The target is a bacterial DUF1937 domain-containing protein.

Target sequence: MIYLASPYSHADPEIREKRFRNVCIAAARLIRAEHVVFSPIAHGHPIAEHGLPSDWQYWERHDREQLKRCDEVVVLMLDGWRESVGVQAEIRIAGELGKPVWYVAPDWSPTLATVATEGKC

Starting minibinder sequence: GRKLSKKEENKIAKDILKLIYEKQKKGRSPSLREIIKEFEKKGISKKTIKRILYELQKNGQIAVSLGDEDDPKGLVFTIAYPEEYEKLLAQ

Here is the predicted structure of the unmutated complex.
């Protein structure tokens, strides 16, 4: 089971919506490849529309419990992933739990694909 | 648990890089499943294969992507700097 980590929080709701759509694209590609996937953003974005905060501090306990149940983490390197409090926390938790972390560039949205410099978070 | 020596891990890493490179020359990127399948035949555990791939990614020797929409294989791997890798093969 893959925990699909990606940046979400932003002051601009249009950027949050774009981040949600991009992680859904990544999740769909993984599911079509027969992976079992949990994305905290694909899960939490539509739920938060019903009066919940969307920040990592609020969702941390919920998402940590799901991460514990996953075998590995995939970090989708959308713009802002390095600065994301949630993504960086998820990388640390995966390290504490001894789970492998993969850093993946979104091929449909060109970004830097160099993983070595980004894997040192 | 049984631990592999550094020499054993380096040999496995070289063999994994060779597989990735050979597929890449044919215009393909092998998936995580394809790499696991090939090296489990040689008695190497899935856990060991993933750990070596993680270290190769961390060292900048490979890149990871989701592949093309037309052939969704999940995580796929490429040699990050194929010209540098080719120089090492020529030695």
């Amino acid at each position: 089971m893959i925990y699909l980590a990606s940046p979400y929080s932003h002051a601009d709701p249009e950027i949050r919506e774009k981040r949600f759509r991009n992680v859904c694209i990544a999740a769909a590609r993984l599911i079509r490849a027969e992976h079992v996937v949990f994305s905290p953003i694909a899960h939490g974005h539509p739920i938060a529309e019903h009066g919940l905060p969307s920040d990592w501090q609020y969702w941390e306990r919920h998402d940590r419990e799901q991460l514990k149940r996953c075998d590995e983490v995939v970090v989708l390197m959308l713009d802002g992933w390095r600065e994301s409090v949630g993504v960086q926390a998820e990388i640390r938790i995966a390290g504490e739990l001894g789970k492998p972390v993969w850093y993946v560039a979104p091929d449909w949205s060109p970004t830097l694909a160099t993983v070595a410099t980004e894997g040192k978070c | 648990g049984r631990k592999l020596s550094k020499k054993e891990e380096n040999k496995i890493a070289k063999d994994i890089l060779k597989l990735i490179y050979e597929k890449q020359k044919k215009g393909r990127s092998p998936s995580l499943r394809e790499i696991i399948k090939e090296f489990e035949k040689k008695g190497i555990s899935k856990k060991t294969i993933k750990r070596i791939l993680y270290e190769l990614q961390k060292n900048g020797q490979i890149a990871v992507s989701l592949g093309d929409e037309d052939d969704p294989k999940g995580l796929v791997f490429t040699i990050a700097y194929p010209e540098e890798y080719e120089k090492l093969l020529a030695q």

Every structure and outcome here is computed, and none rests on measured binding.

Is the variant with binder Arg33 to Glu and Lys58 to Tyr predicted to improve on the starting design?

Result: No, it is about on par, and neither edit is kept. Arg33, in the binder's second helix, hydrogen-bonds to the backbone of target Ala33 and Glu34, whereas Glu33 makes no lasting contact. Binder position 58 engages the target in neither form. Binder Leu75 also loses touch with target Val74, but these contacts appear dispensable.

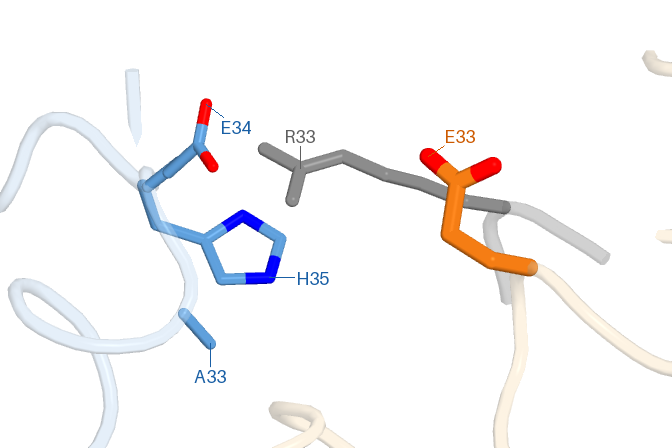
Binder Arg33 to Glu, with the old side chain gray, the new one orange, and target Ala33, Glu34 and His35 blue. Each close-up shows one of several predicted models, with close polar atoms joined by dashes; the description keeps to bonds found in a majority of the models.

How would you characterise the binding outcome of binder Phe77 to Trp?

Result: Predicted binding is impaired. Phe77, on the binder's second strand, rests against target Trp102. With tryptophan there, the binder has no reliably modelled position on the target. The larger double ring may not fit the space that suits phenylalanine.

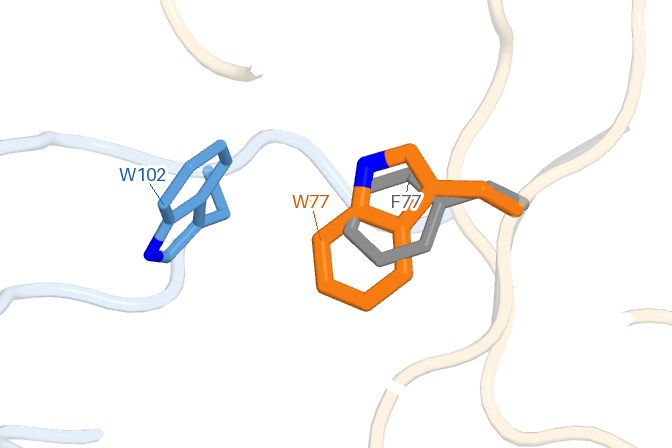
Binder Phe77 to Trp beside target Trp102.

How do binder Leu66 to Glu and Glu69 to Phe together alter recognition of the target?

Result: Modelled recognition worsens. Leu66, on the binder's first strand, nestles among target Ala26, Leu30, Val104 and Trp108, while binder loop residue Glu69 grazes target Arg29 and Arg32. The variant finds no convincing placement. Putting charge in a nonpolar patch could hurt, as could removing an acid near arginines, and this pairing cannot separate the two.

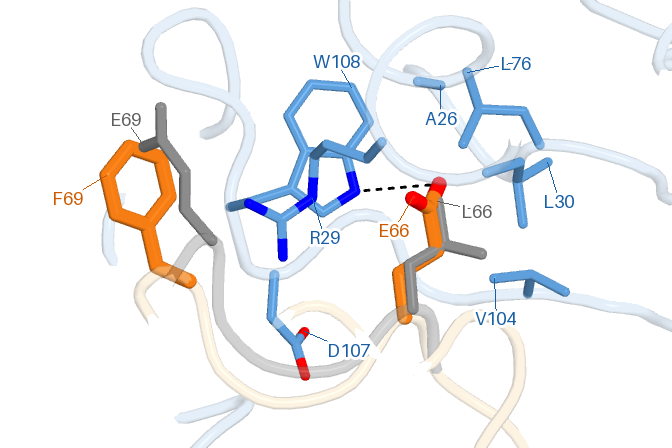
Binder Leu66 to Glu and Glu69 to Phe, with target residues including Ala26, Arg29, Leu30, Val104 and Trp108.

If the binder carried Gln57 to Leu, would it lose grip on the target?

Result: Yes, its grip is predicted to loosen. Gln57, in the binder's third helix, lies against target Tyr103 and hydrogen-bonds to its backbone. Leucine's side chain cannot form that bond, which may be why the variant's docking becomes uncertain.

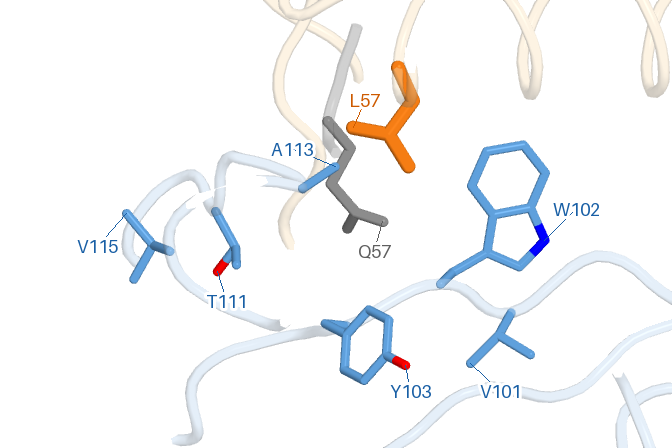
Binder Gln57 to Leu, with target residues including Val101, Trp102 and Tyr103.

What does binder Lys58 to Ala do to affinity for the target?

Result: It leaves predicted affinity about where it is. Neither lysine nor alanine at this third-helix position keeps a contact with the target, so trimming the side chain seems to cost little. Binder Leu75 again parts from target Val74 without evident harm.

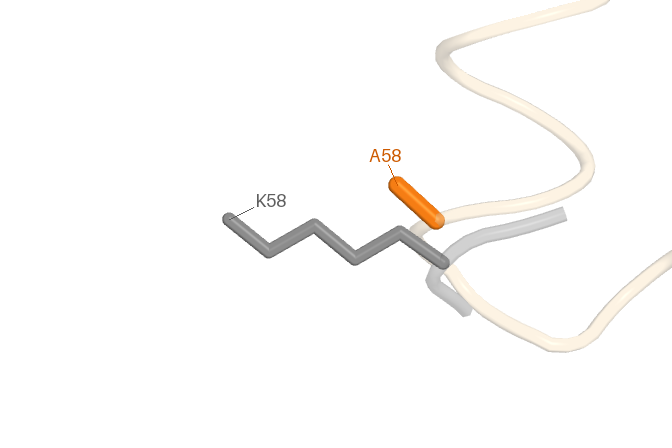
Binder Lys58 to Ala, with no target residue near enough to be drawn.

Would you expect binder Leu53 to Tyr to help engage the target?

Result: No, it is expected to hinder engagement severely. Leu53, in the binder's third helix, presses against target Trp102, and with tyrosine no dependable complex emerges. A longer, rigid ring tipped with a hydroxyl probably crowds this close nonpolar contact.

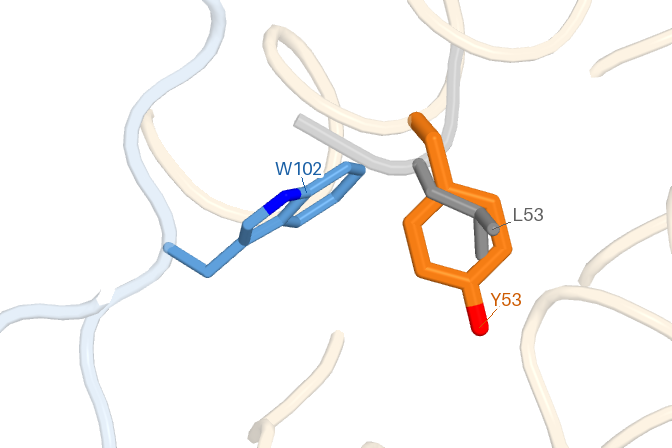
Binder Leu53 to Tyr beside target Trp102.

Is the variant with binder Lys50 to Arg an improvement over the best design so far?

Result: No, predicted binding is on par, and the starting design stays. Lys50, in the binder's third helix, forms a salt bridge with target Glu72 and leans on target Trp102. Arginine keeps the bridge but gives up the ring contact, suggesting that either positive side chain serves.

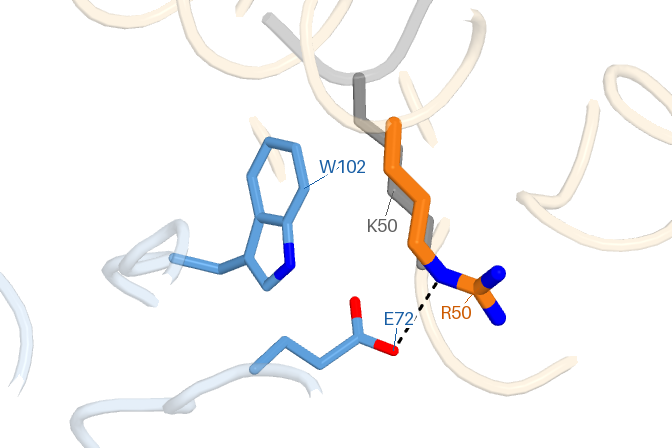
Binder Lys50 to Arg with target Glu72 and Trp102.

What is the binding outcome of combining binder Gln57 to Leu with Leu66 to Pro?

Result: Computed binding is greatly impaired. No trustworthy bound arrangement remains. The edit at binder position 57 already hurts alone, and the larger setback suggests that proline adds damage. Proline restricts the backbone and lacks an amide hydrogen, so it may distort the strand that meets target Val104 and Trp108.

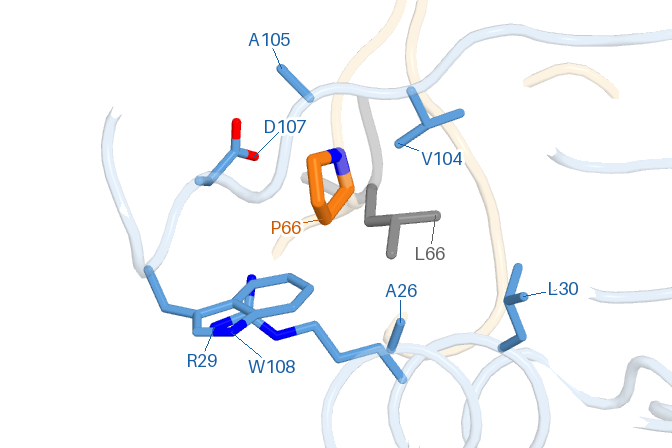
Binder Leu66 to Pro, laid onto the earlier design's pose, with target residues including Leu30, Val104, Ala105 and Trp108.

How does binder Pro72 to Tyr alter the way the target is recognised?

Result: Predicted recognition is essentially unchanged. Proline in this binder loop sits against target Arg32, and tyrosine does the same. The aromatic ring finds no additional partner, which may explain why its extra size brings no benefit.

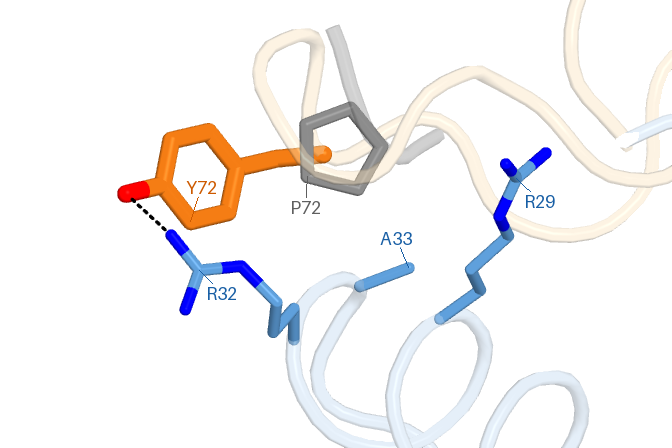
Binder Pro72 to Tyr with target Arg29, Arg32 and Ala33.

Would a binder with Arg33 to Lys lose its hold on the target?

Result: No, its modelled hold stays much the same. Lysine retains the positive charge but only brushes target Ala33 and Glu34, without arginine's hydrogen bonds to their backbone. Those bonds again seem to contribute little.

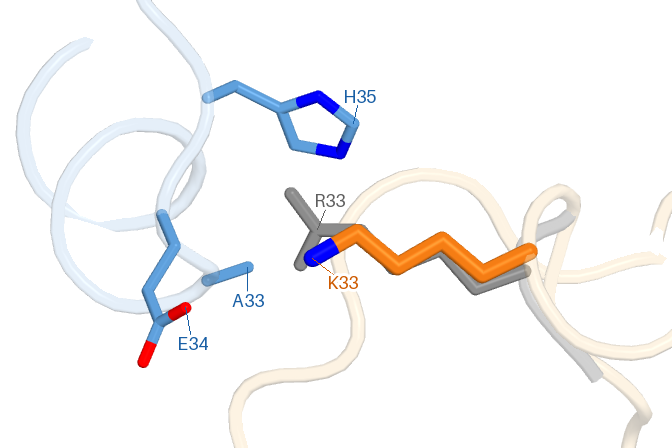
Binder Arg33 to Lys with target Ala33, Glu34 and His35.

What happens to affinity with binder Arg33 to Gln?

Result: Predicted affinity hardly moves. Neutral glutamine keeps none of arginine's contacts with target Ala33 and Glu34. Positive, neutral and, in a paired edit, negative side chains all fare alike here, perhaps because water readily replaces these polar interactions.

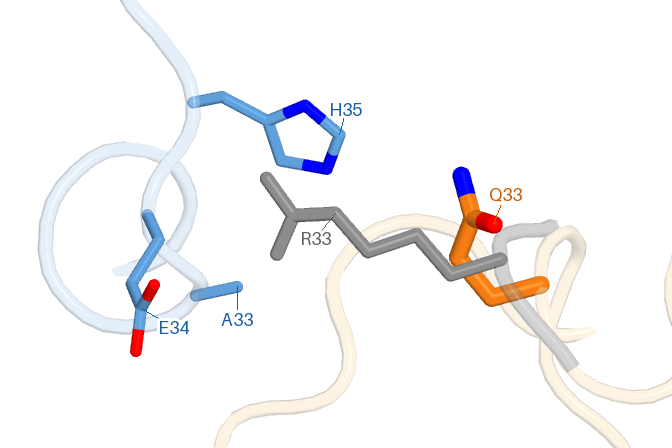
Binder Arg33 to Gln with target Ala33, Glu34 and His35.

Should binder Leu66 to Asp help the design engage the target?

Result: No, predicted engagement seems unaffected, and the edit is not kept. Aspartate still touches target Trp108 but trades leucine's contacts with target Ala26, Leu30 and Val104 for a salt bridge to target Arg29. The binder shifts, bringing its Ala63, Val64 and Ala80 against target Pro110, Trp102 and Leu112, respectively. These gains may offset the lost packing, so a level outcome need not mean a position is unimportant.

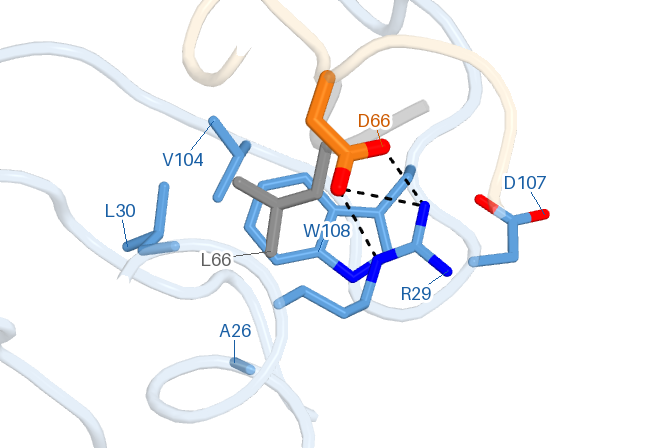
Binder Leu66 to Asp, with target residues including Ala26, Arg29, Leu30, Val104 and Trp108.

Does the variant with binder Ser65 to Ala and Glu69 to Asp improve on the best design so far?

Result: Yes, it is a predicted improvement, and both edits are carried forward. Ser65, on the binder's first strand, only skims target Val104 and Asp107, whereas alanine settles against target Ala105. Binder Asp69 forms salt bridges with target Arg29 and Arg32, which the longer glutamate scarcely meets.

The binder also shifts, and its Leu66 gains a backbone hydrogen bond with target Ala105. Binder Gly67 loses its bond to target Arg29, and binder Leu75 leaves target Val74. Closer strand pairing and better-placed charge could both contribute, but neither edit can be credited alone.

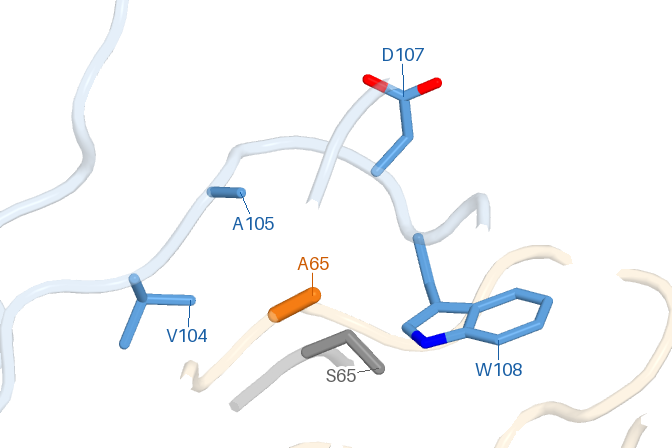
Binder Ser65 to Ala with target Val104, Ala105, Asp107 and Trp108.

How would you describe binding after binder Val64 to Ala?

Result: Binding is predicted to be impaired. This first-strand position keeps its backbone hydrogen bond with target Ala105, but alanine no longer reaches target Val104. Binder Gln57 also stops resting on target Tyr103, and binder Asp69 loses its salt bridge to target Arg32. Valine's branched side chain may help seat the wider interface.

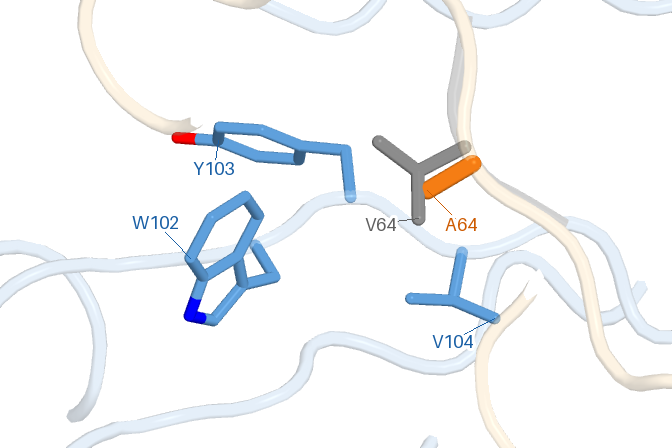
Binder Val64 to Ala with target Trp102, Tyr103 and Val104.

How does binder Leu66 to Glu, as a single edit, alter recognition?

Result: Predicted recognition worsens sharply. In the best design so far, Leu66 fits against target Ala26, Arg29, Leu30 and Val104, and its backbone bonds to those of target Ala105 and Trp108. Glutamate leaves no credible docking, plausibly because burying its charge is costly. Aspartate's tolerance in the starting design comes with a shift and a salt bridge, and no such compensation is apparent here.

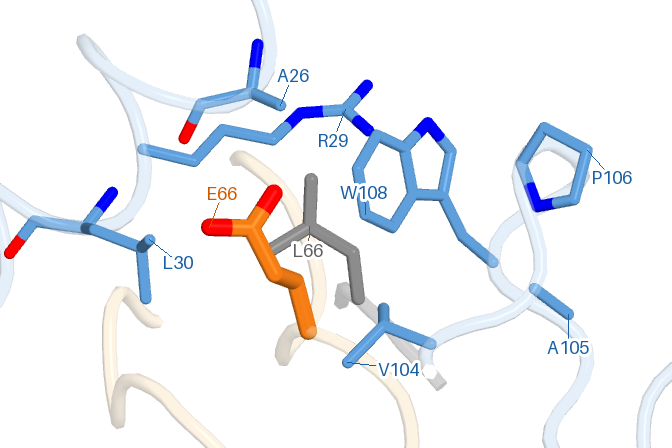
Binder Leu66 to Glu, with target residues including Ala26, Arg29, Leu30, Val104 and Trp108.

If binder Ala63 to Gln were made, would the grip on the target loosen?

Result: Yes, the computed grip loosens. Neither alanine nor glutamine at this first-strand position makes a persistent contact with the target, so the contacts do not explain the setback.

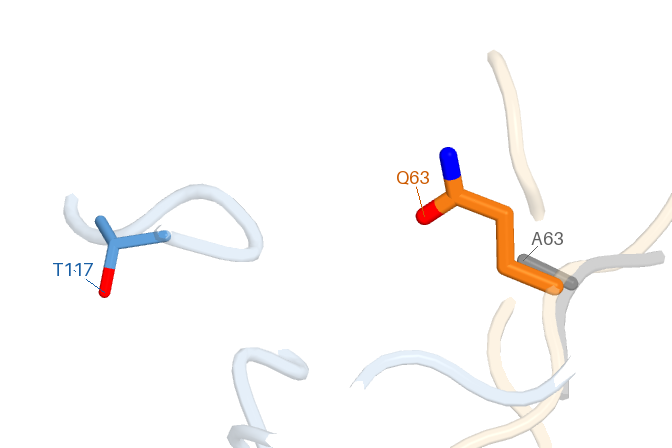
Binder Ala63 to Gln with target Thr117.

What do binder Arg33 to Leu and Leu53 to Tyr together do to affinity?

Result: They greatly reduce predicted affinity. Before the edits, binder Arg33 bonds to the backbone of target Ala33 and forms a salt bridge with target Glu34, while binder Leu53 meets target Trp102. Afterwards the binder cannot be placed with confidence. Tyrosine is the likelier cause, since alone it is very damaging to the starting design, where other edits at binder position 33 are tolerated.

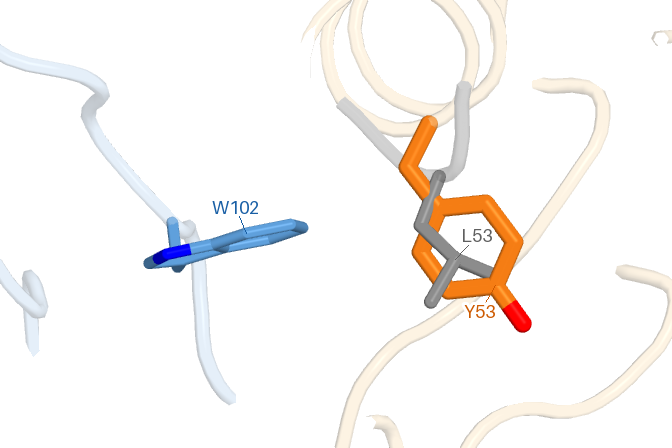
Binder Leu53 to Tyr next to target Trp102.

Would you expect binder Ser29 to Ala to aid engagement?

Result: Yes, it is predicted to help, and the edit is carried forward. Serine in this binder loop touches target Trp108 and hydrogen-bonds to it, while alanine keeps only the packing. Binder Val64 and Leu66 gain contacts with target Trp102 and Leu76, respectively, as binder Gln57 and Phe77 lose their packing against target Tyr103 and Trp102. A methyl group may suit the tryptophan ring better than a hydroxyl that must shed water to bond.

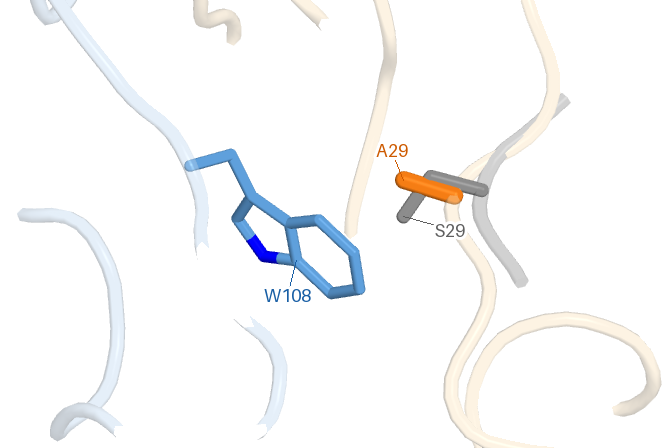
Binder Ser29 to Ala beside target Trp108.

Is the variant with binder Tyr54 to Leu an improvement over the best design so far?

Result: Yes, predicted binding improves, and the edit is kept. Tyr54, in the binder's third helix, lies against target Pro100, Val101 and Trp102, and leucine retains the Pro100 and Trp102 contacts. Binder Leu75 and Phe77 now meet target Trp102, while binder Gln57 and Val64 leave it. Binder Gln57 also loses a bond to the backbone of target Val101 and regains its packing against target Tyr103. The smaller leucine may let its neighbours settle more comfortably.

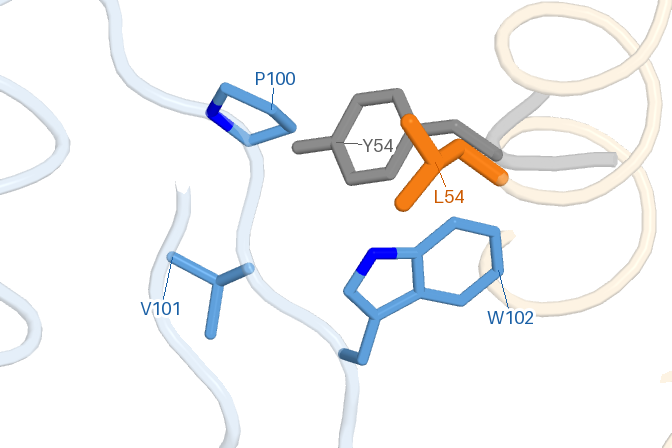
Binder Tyr54 to Leu with target Pro100, Val101 and Trp102.

The best design overall carries Ser29 to Ala, Tyr54 to Leu, Ser65 to Ala and Glu69 to Asp. It is predicted to bind far better than the starting design, and its interface is modelled with confidence.

Final sequence: GRKLSKKEENKIAKDILKLIYEKQKKGRAPSLREIIKEFEKKGISKKTIKRILLELQKNGQIAVALGDDDDPKGLVFTIAYPEEYEKLLAQ

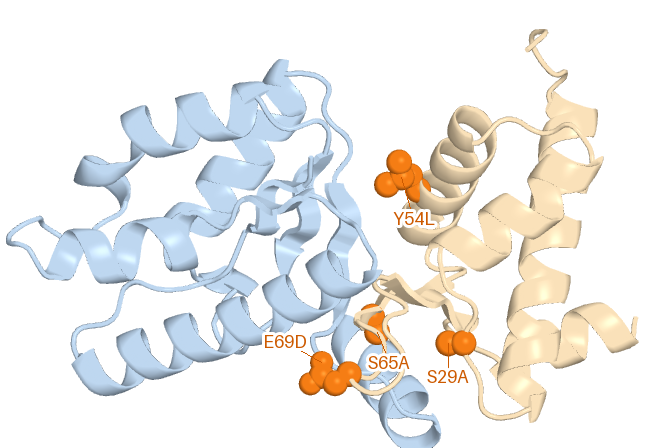
The whole final complex, with the target pale blue, the binder pale orange, and side chains that differ from the start as orange spheres.

The predictions favor a binder whose first strand pairs with the target backbone at Ala105 and Trp108 and presents nonpolar side chains: valine at position 64 against target Val104, and leucine at 66 reaching target Ala26 and Leu30. Alanine at binder position 65 and aspartate at 69 are favored as a pair, with the acid bridging target Arg29 and Arg32. Small, nonpolar alanine at binder position 29 suits target Trp108.

Around target Trp102, the predictions favor closely fitted hydrophobic residues, namely binder Leu53, Leu54, Leu75 and Phe77. Nearby, binder Gln57 supplies a hydrogen bond to the backbone of target Tyr103, and lysine or arginine at binder position 50 pairs with target Glu72. Binder positions 33, 58 and 72 appear more forgiving.

On the binder, the predictions argue against larger rings at 53 and 77, leucine at 57, glutamine at 63, shrinking Val64, and glutamate or probably proline at 66.